Designing a nanobody against Arabidopsis At3g17800

The target is the chloroplastic UV-B-induced protein At3g17800 of Arabidopsis thaliana, or possibly one domain of it: ASSASNDASSGSSPKPIAPLQLQSPAGQFLSQILVSHPHLVPAAVEQQLEQLQTDRDSQGQNKDSASVPGTDIVLYRRIAELKENERRRTLEEILYALVVQKFMEANVSLVPSVSPSSDPSGRVDTWPTKVEKLERLHSPEMYEMIHNHLALILGSRMGDLNSVAQISKLRVGQVYAASVMYGYFLKRVDQRFQLEKTMKILPGGSDESKTSVEQAEGTATYQAAVSSHPEVGAFAGGVSAKGFGSEIKPSRLRSYVMSFDAETLQRYATIRSREAVGIIEKHTEALFGKPEIVITPEGTVDSSKDEQIKISFGGMKRLVLEAVTFGSFLWDVESHVDARYHFVLN

The starting nanobody, numbered sequentially and not by an antibody scheme, is: EVQLVESGGGLVKPGGSLRLSCAASGFDFSDYAAAWFRQAPGKEREFVSGISSGGSTTYADSVKGRFTISRDNAKNSLYLQMNSLRAEDTAVYYCAAYKLGYLSTYDHWGQGTLVTVSS

Structure prediction before any mutation:
Amino acid sequence: ASSASNDASSGSSPKPIAPLQLQSPAGQFLSQILVSHPHLVPAAVEQQLEQLQTDRDSQGQNKDSASVPGTDIVLYRRIAELKENERRRTLEEILYALVVQKFMEANVSLVPSVSPSSDPSGRVDTWPTKVEKLERLHSPEMYEMIHNHLALILGSRMGDLNSVAQISKLRVGQVYAASVMYGYFLKRVDQRFQLEKTMKILPGGSDESKTSVEQAEGTATYQAAVSSHPEVGAFAGGVSAKGFGSEIKPSRLRSYVMSFDAETLQRYATIRSREAVGIIEKHTEALFGKPEIVITPEGTVDSSKDEQIKISFGGMKRLVLEAVTFGSFLWDVESHVDARYHFVLN
Amino acid sequence: EVQLVESGGGLVKPGGSLRLSCAASGFDFSDYAAAWFRQAPGKEREFVSGISSGGSTTYADSVKGRFTISRDNAKNSLYLQMNSLRAEDTAVYYCAAYKLGYLSTYDHWGQGTLVTVSS
Repeated sequence: ASSASNDASSGSSPKPIAPLQLQSPAGQFLSQILVSHPHLVPAAVEQQLEQLQTDRDSQGQNKDSASVPGTDIVLYRRIAELKENERRRTLEEILYALVVQKFMEANVSLVPSVSPSSDPSGRVDTWPTKVEKLERLHSPEMYEMIHNHLALILGSRMGDLNSVAQISKLRVGQVYAASVMYGYFLKRVDQRFQLEKTMKILPGGSDESKTSVEQAEGTATYQAAVSSHPEVGAFAGGVSAKGFGSEIKPSRLRSYVMSFDAETLQRYATIRSREAVGIIEKHTEALFGKPEIVITPEGTVDSSKDEQIKISFGGMKRLVLEAVTFGSFLWDVESHVDARYHFVLN
Repeated sequence: EVQLVESGGGLVKPGGSLRLSCAASGFDFSDYAAAWFRQAPGKEREFVSGISSGGSTTYADSVKGRFTISRDNAKNSLYLQMNSLRAEDTAVYYCAAYKLGYLSTYDHWGQGTLVTVSS
């Protein structure tokens, strides 16, 4: 009722609660519940997970019967593949519905799409730039790392959020996806850190966090982990060797991460399930669209036809904070679902 | 399972014609750009022709005017019509599909089909 006087409906249909439209029968059911009775989503998900477990147990029985002589093994294998693909899609959409529900509980609206609006400036960022709700969803130690991530992306323009950039929509989407992965990583590490902090078993110096030697080694390891996603620095035009690197503040969680060996760091930086990776791609694609590509005569991928957009640095900050929060929620949701269904690589 | 399977290769005389097919399965082919590459014995693999998801085509200079790439998204298939074949067209022909995602570039390759042009 409160938005009817604004006549926003003349320019749009009812706003979707999230950019990705769910396609599976379970996903469509959960979407209806998200709109009508969001408090019932956890119970509905429980029911869907029980159905998936039952279907998987039935599939095991059918696999045994495929060894009967005269059976078309190619046909049975194809049917099993179709059922497995449908199960994976259903799990992806369950994860997504639960993440959307977490945003609703936090009273934070997801950006529904990144597209030009009726705004005379041509900017895509019509969403509010107030981010206090998003910032308060994270532990203080996790937020220290998030702040440094924002500094890496926005650079010197952290203090001038009204500035507007014209930049590739593809690049913004890549920064968004990388930020989702980073949020997932941060939440995973932060949970371990908070447990060890409470139990007083943190590695030496991590609770105190601010030695120059640990900073130097930690910066190199941190850069290696972040460098697997070079899009993180692309928006700021790269990191100035003299100015930008010195603005990265030490943090207790960074010191803790720097105590990891390379194998542990790689494991924590890897998304555990194919379903979670899939939903990051699909969510980002729904938000930013599919990039158009051409194969060059040299056989390489050319994305030069990609759309350019105008976005303020405040709008960019809001997107990045949303992305990190999405990744954080995805870790929690994936862990919850895995405990009940065991669908990920354990 | 993701697969690209080429067919239609064989032996043909110079000046002849051949039509290659590539069948895609296990992914949504309509989202992908697709291409044909070839590799002659002792040579590096080279681009032959490409087609975007929207149907825009690109050809290597050596085949322009003689080869035609097309796709049928309803059948998840890619085609290469090869006319006026020459001995230098002898190679293994590969089908490839490419998609640019936000986390990664995704590509798939076939096993290849042999085309021999000789008298």

All structures and binding outcomes here are computational estimates, and none has been measured.

1. Problem: What happens when the starting nanobody, our first incumbent, takes the CDR3 changes Y98V, Y102F and L103W? Solution: The design scores below the incumbent and is dropped. Phe102 keeps the ring's contacts, including target Leu170, Phe288 and Pro291, but lacks the hydroxyl for a hydrogen bond to the backbone of target Gly289. The backbone hydrogen bonds from binder positions 102 and 103 to target Glu281 also disappear, and the shorter Val98 no longer reaches target Val301. Any of these losses could contribute.

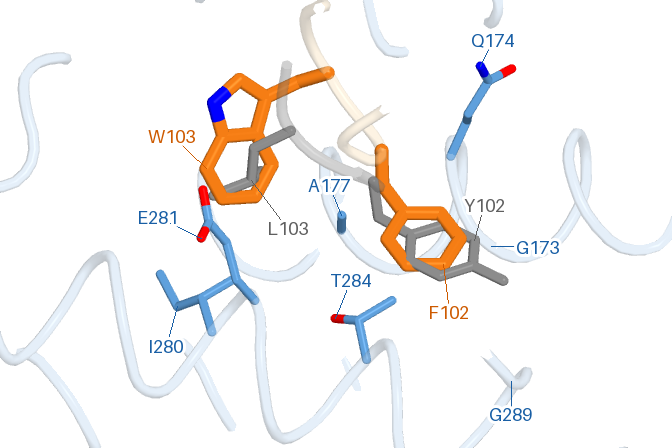
Y102F and L103W near target Ala177, Glu281 and Gly289, with old side chains in gray, new ones in orange and target residues in blue. The close-ups each come from a single predicted structure, whose polar contacts are dashed; the discussion ignores those that don't recur across predictions.

2. Problem: How does the starting nanobody respond to D28T, G50A and H108S? Solution: It scores about level, so the incumbent stays. The new methyl of Ala50 in CDR2 meets target Ile295, and binder Tyr102 gains a hydrogen bond to the backbone of target Phe288, without evident benefit. Binder positions 28 and 108 have no lasting contact with the target before or after.

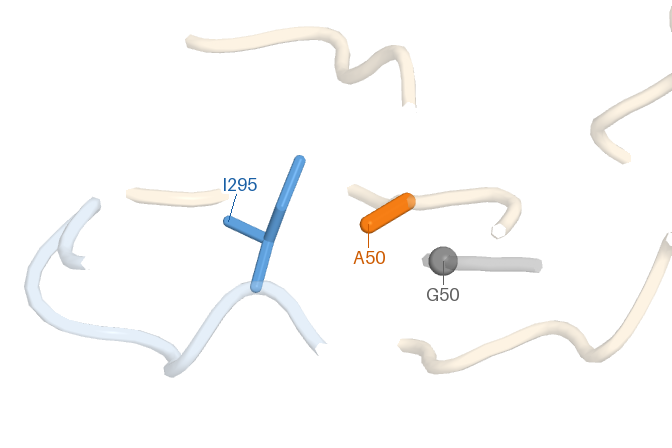
G50A beside target Ile295.

3. Problem: What about D28T together with A35R and Y106W? Solution: This design comes out ahead in the prediction and becomes the incumbent. In CDR1, Arg35 keeps alanine's contact with target Ile295 and adds a hydrogen bond to the backbone of Gly299, in the target's strand region. Binder Thr58 now rests against target Ile295, while binder Tyr98 trades that residue for target Ile293. Trp106 still lies against target Glu281 but loses tyrosine's hydrogen bond, and Thr28 makes no steady contact. Arginine's long reach to the backbone is a plausible source of the gain, though no design isolates it.

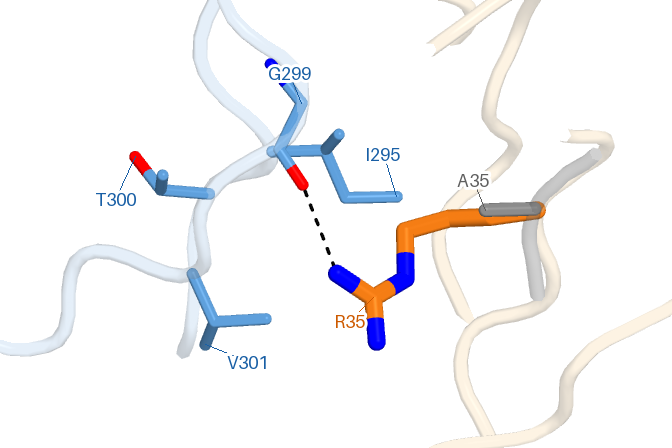
A35R with target Ile295, Gly299, Thr300 and Val301.

4. Problem: How does the incumbent fare with G26E and two reversions, T28D and W106Y? Solution: The design is slightly inferior by the score and is set aside. Glu26 in CDR1 only grazes target Asn85, Arg88 and Arg274, and Asp28 finds no partner. Tyr106 recovers its hydrogen bond to target Glu281, while binder Thr58 loses its packing against target Ile295. A restored hydrogen bond does not guarantee a gain overall.

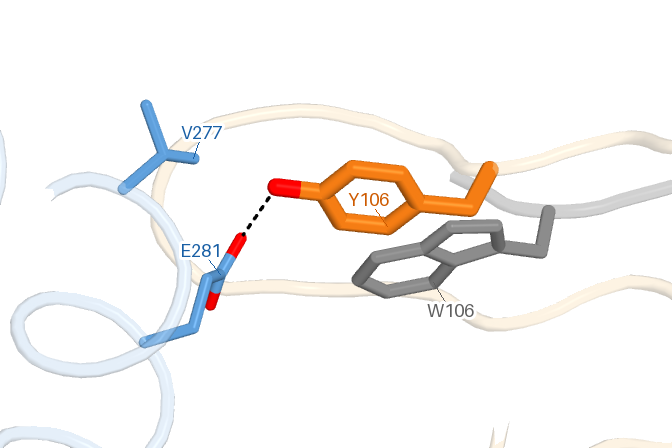
W106Y near target Val277 and Glu281.

5. Problem: What if W106Y is paired with L103M? Solution: The pair is expected to reduce affinity slightly, and the incumbent stays. Binder Leu103 sits against Ala177, Met181 and Ile280, a hydrophobic patch on the target's helices. Methionine gives up target Ala177 and picks up Val277 and Glu281, while binder Tyr106 only brushes that glutamate. Branched leucine may fit the patch better, but W106Y is common to this design and the previous one and could also account for the decline.

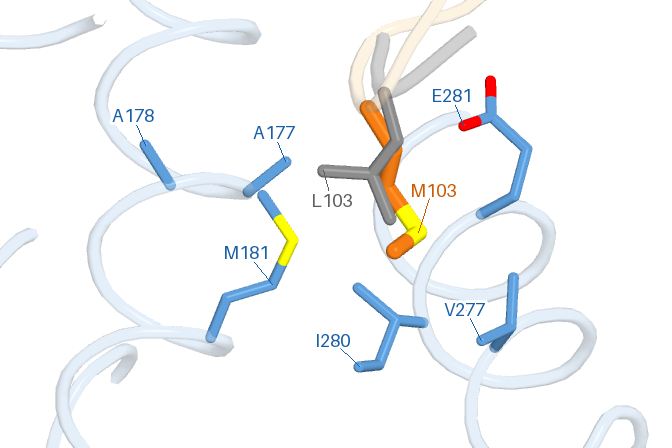
L103M among target Ala177, Met181, Val277, Ile280 and Glu281.

6. Problem: What follows from I51Y and T58L in CDR2, with Y98F and Y102H in CDR3? Solution: The design scores far below the incumbent and is discarded. It cannot be placed reliably on the target, so only the old contacts offer clues. Binder Thr58 hydrogen-bonded to the backbone of target Ile295, a residue that binder Ile51 just skimmed. Tyr98 touched target Ile293 and Val301, and Tyr102 nestled between the target's helices and a loop. A smaller, more polar histidine may fill that last site poorly, but the blame cannot be assigned to one change.

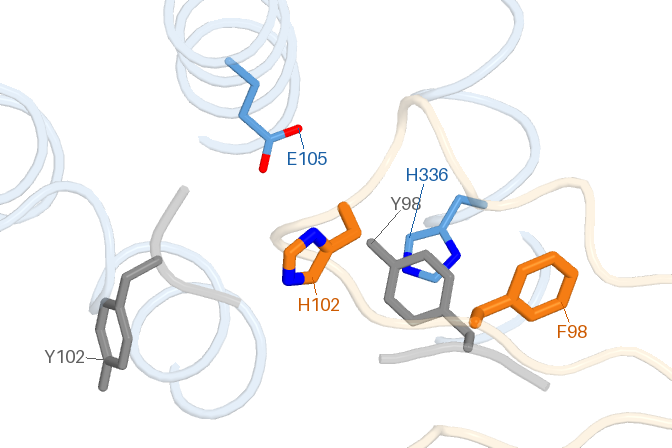
Y102H and Y98F, with the old binder laid onto the new pose and target Glu105 and His336 drawn.

7. Problem: Where do S52T, A97T, K99R, G101V and W106Y lead? Solution: The design is superior by the score, and all these changes are carried forward. Thr52 and Val101 turn glancing contacts into closer ones with target Ile295 and Glu281, respectively. Arg99 preserves the salt bridge to target Glu285, Tyr106 hydrogen-bonds to target Glu281, and Thr97 has no steady contact. The added packing and side-chain bonding may outweigh the loss of the backbone hydrogen bonds from binder Tyr102 and Leu103 to that same glutamate.

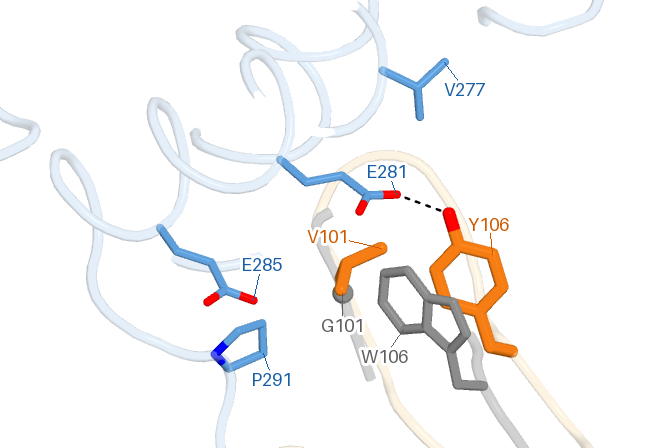
G101V and W106Y with target Val277, Glu281, Glu285 and Pro291.

8. Problem: What is the effect of V101T, Y102S and L103S in CDR3? Solution: The design comes out far behind in the prediction and is not kept. Neither serine holds a contact with the target, the nanobody shifts, and binder Leu100 loses target Leu170 and Ile293. Thr101 forms a hydrogen bond to target Glu281, but binder Tyr106 loses its own. The likely cause of the drop is that small polar side chains cannot replace the surface that tyrosine and leucine buried.

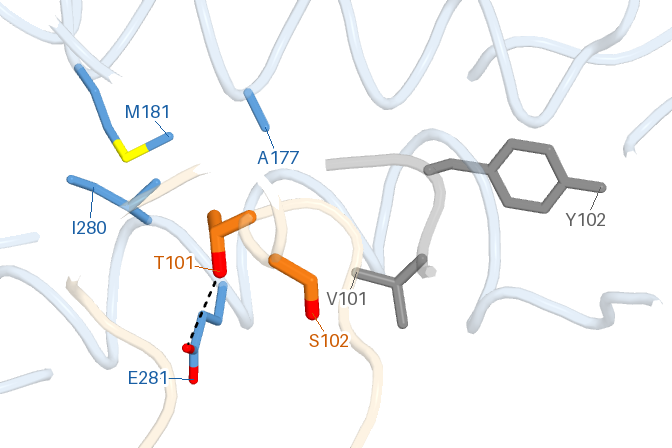
Y102S and V101T near target Ala177, Met181, Ile280 and Glu281, with the old binder laid onto the new pose.

9. Problem: How does V101T do alongside S104R, T105Q, D107E and H108V? Solution: This set is expected to enhance affinity slightly and gives the new incumbent. Threonine, similar in shape to valine, keeps the contact with target Glu281 and adds a hydrogen bond to it. Arg104 lightly touches target Val277 and Glu281, while binder positions 105, 107 and 108 remain without steady contacts. The new bond may explain the small gain, and the result suggests that the serines caused the preceding drop.

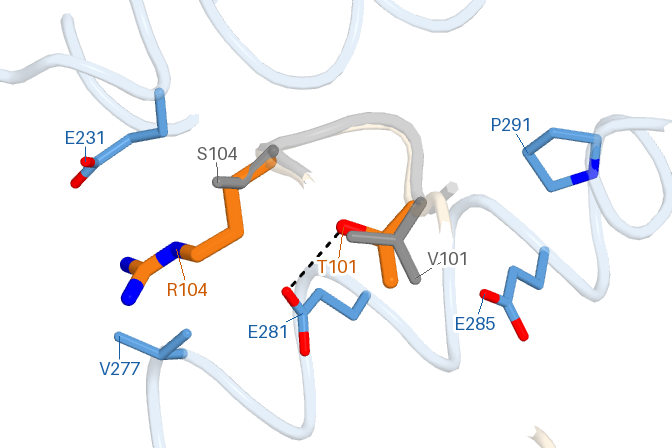
V101T and S104R with target Glu231, Val277, Glu281 and Glu285.

10. Problem: What do T52N and V108H do? Solution: The design is about equal by the score, leaving the incumbent in place. Asn52 exchanges threonine's packing against target Ile295 for faint contacts with Ile293 and Ile295, and binder position 108 still has no partner. The packing by Thr52 therefore seems dispensable here.

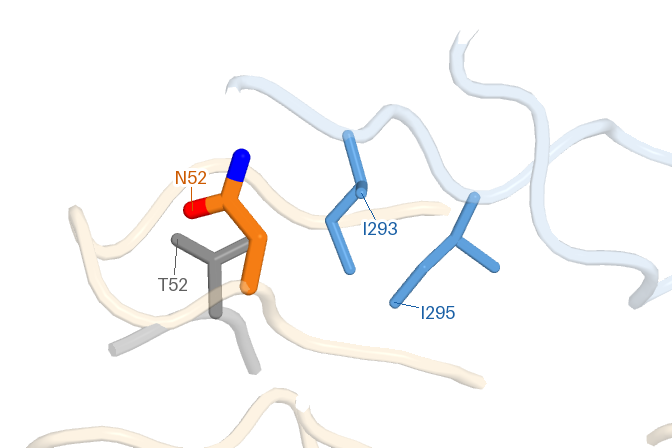
T52N beside target Ile293 and Ile295.

11. Problem: And if V108H comes with Q105D? Solution: The prediction is essentially unchanged, and neither change is kept. These CDR3 positions engage no target residue steadily in either form, which probably explains why the added negative charge matters little.

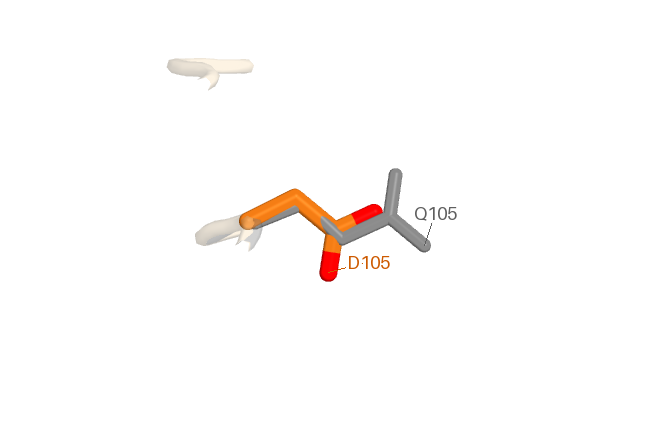
Q105D, with no target residue close enough to be drawn.

12. Problem: What does L103Y do on its own? Solution: It scores on a par with the incumbent, which stays. Tyrosine keeps target Met181 and Glu281, loses Ala177 and Ile280, and reaches Pro230, Ile271 and Val277. Binder Arg99 also gains a salt bridge to target Glu281. The gains and losses appear to cancel, so this site accepts more than one large side chain.

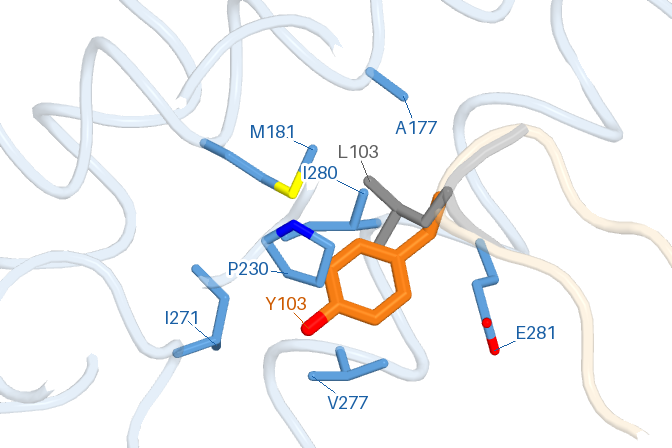
L103Y among target Ala177, Met181, Pro230, Ile271, Val277 and Ile280.

13. Problem: How does a design with S53M, Q105E and V108H compare? Solution: It comes out about even in the prediction and is not adopted. Met53 in CDR2 reaches target Ile293, where serine had no steady contact, while binder positions 105 and 108 stay unengaged. The contacts do not explain why the extra hydrophobic packing brings no gain.

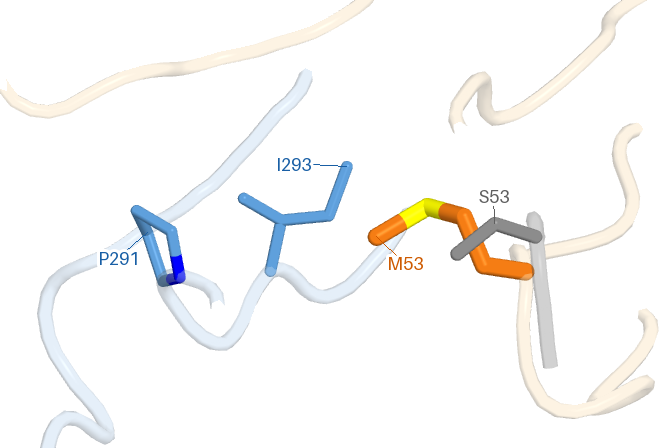
S53M near target Pro291 and Ile293.

14. Problem: What comes of T101K alone? Solution: Predicted affinity is about the same, so Thr101 remains. Lysine still lies against target Glu281 and replaces the hydrogen bond with a salt bridge, and the backbone of binder Arg104 and Gln105 gains hydrogen bonds to target Glu231. However, binder Arg99 now sits near target Lys290, and repulsion between these positive charges may offset the additions.

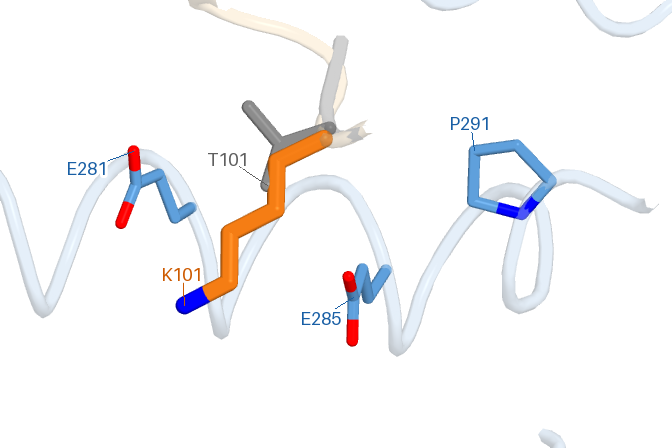
T101K with target Glu281, Glu285 and Pro291.

The best design overall is design 9, which scores far above the starting nanobody and has a confidently predicted interface. It carries D28T, A35R, S52T, A97T, K99R, G101T, S104R, T105Q, D107E and H108V.

Its sequence is: EVQLVESGGGLVKPGGSLRLSCAASGFTFSDYAARWFRQAPGKEREFVSGITSGGSTTYADSVKGRFTISRDNAKNSLYLQMNSLRAEDTAVYYCATYRLTYLRQYEVWGQGTLVTVSS

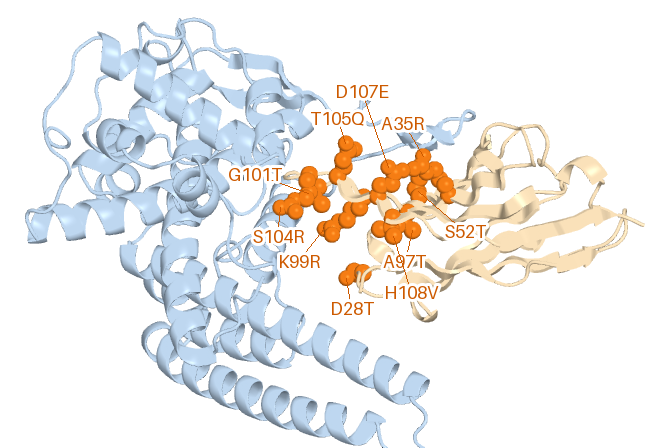
The whole final complex, with the target in pale blue, the binder in pale orange and side chains that differ from the start as orange spheres.

Against this target, the predictions favor a CDR3 with a bulky, largely hydrophobic center. Binder Leu100 covers target Leu170, Pro291 and Ile293, and Tyr102 both fills the neighboring site and bonds to the backbone of target Gly289. Binder position 103 suits a large side chain near target Met181, with leucine and tyrosine scoring alike. Around this center, the target's glutamates take hydrogen-bond donors or positive charges: threonine or lysine at binder position 101 and tyrosine at 106 for Glu281, and arginine or lysine at 99 for Glu285. Binder Asp31 pairs with target Lys290.

The predictions also favor a second contact area around the target's strands. There, binder Arg35, Phe47, Thr52 and Thr58 surround target Ile295, with Arg35 and Thr58 bonding to the target's backbone, while the ring of binder Tyr98 meets target Ile293 and Val301.

The main things to avoid are shrinking binder positions 102 and 103 together and replacing Tyr102 at all: every design lacking it falls behind in the prediction, although each also carries other changes. The changes tried at binder positions 105 and 108, and extra hydrophobic contact at 50 or 53, show little predicted benefit.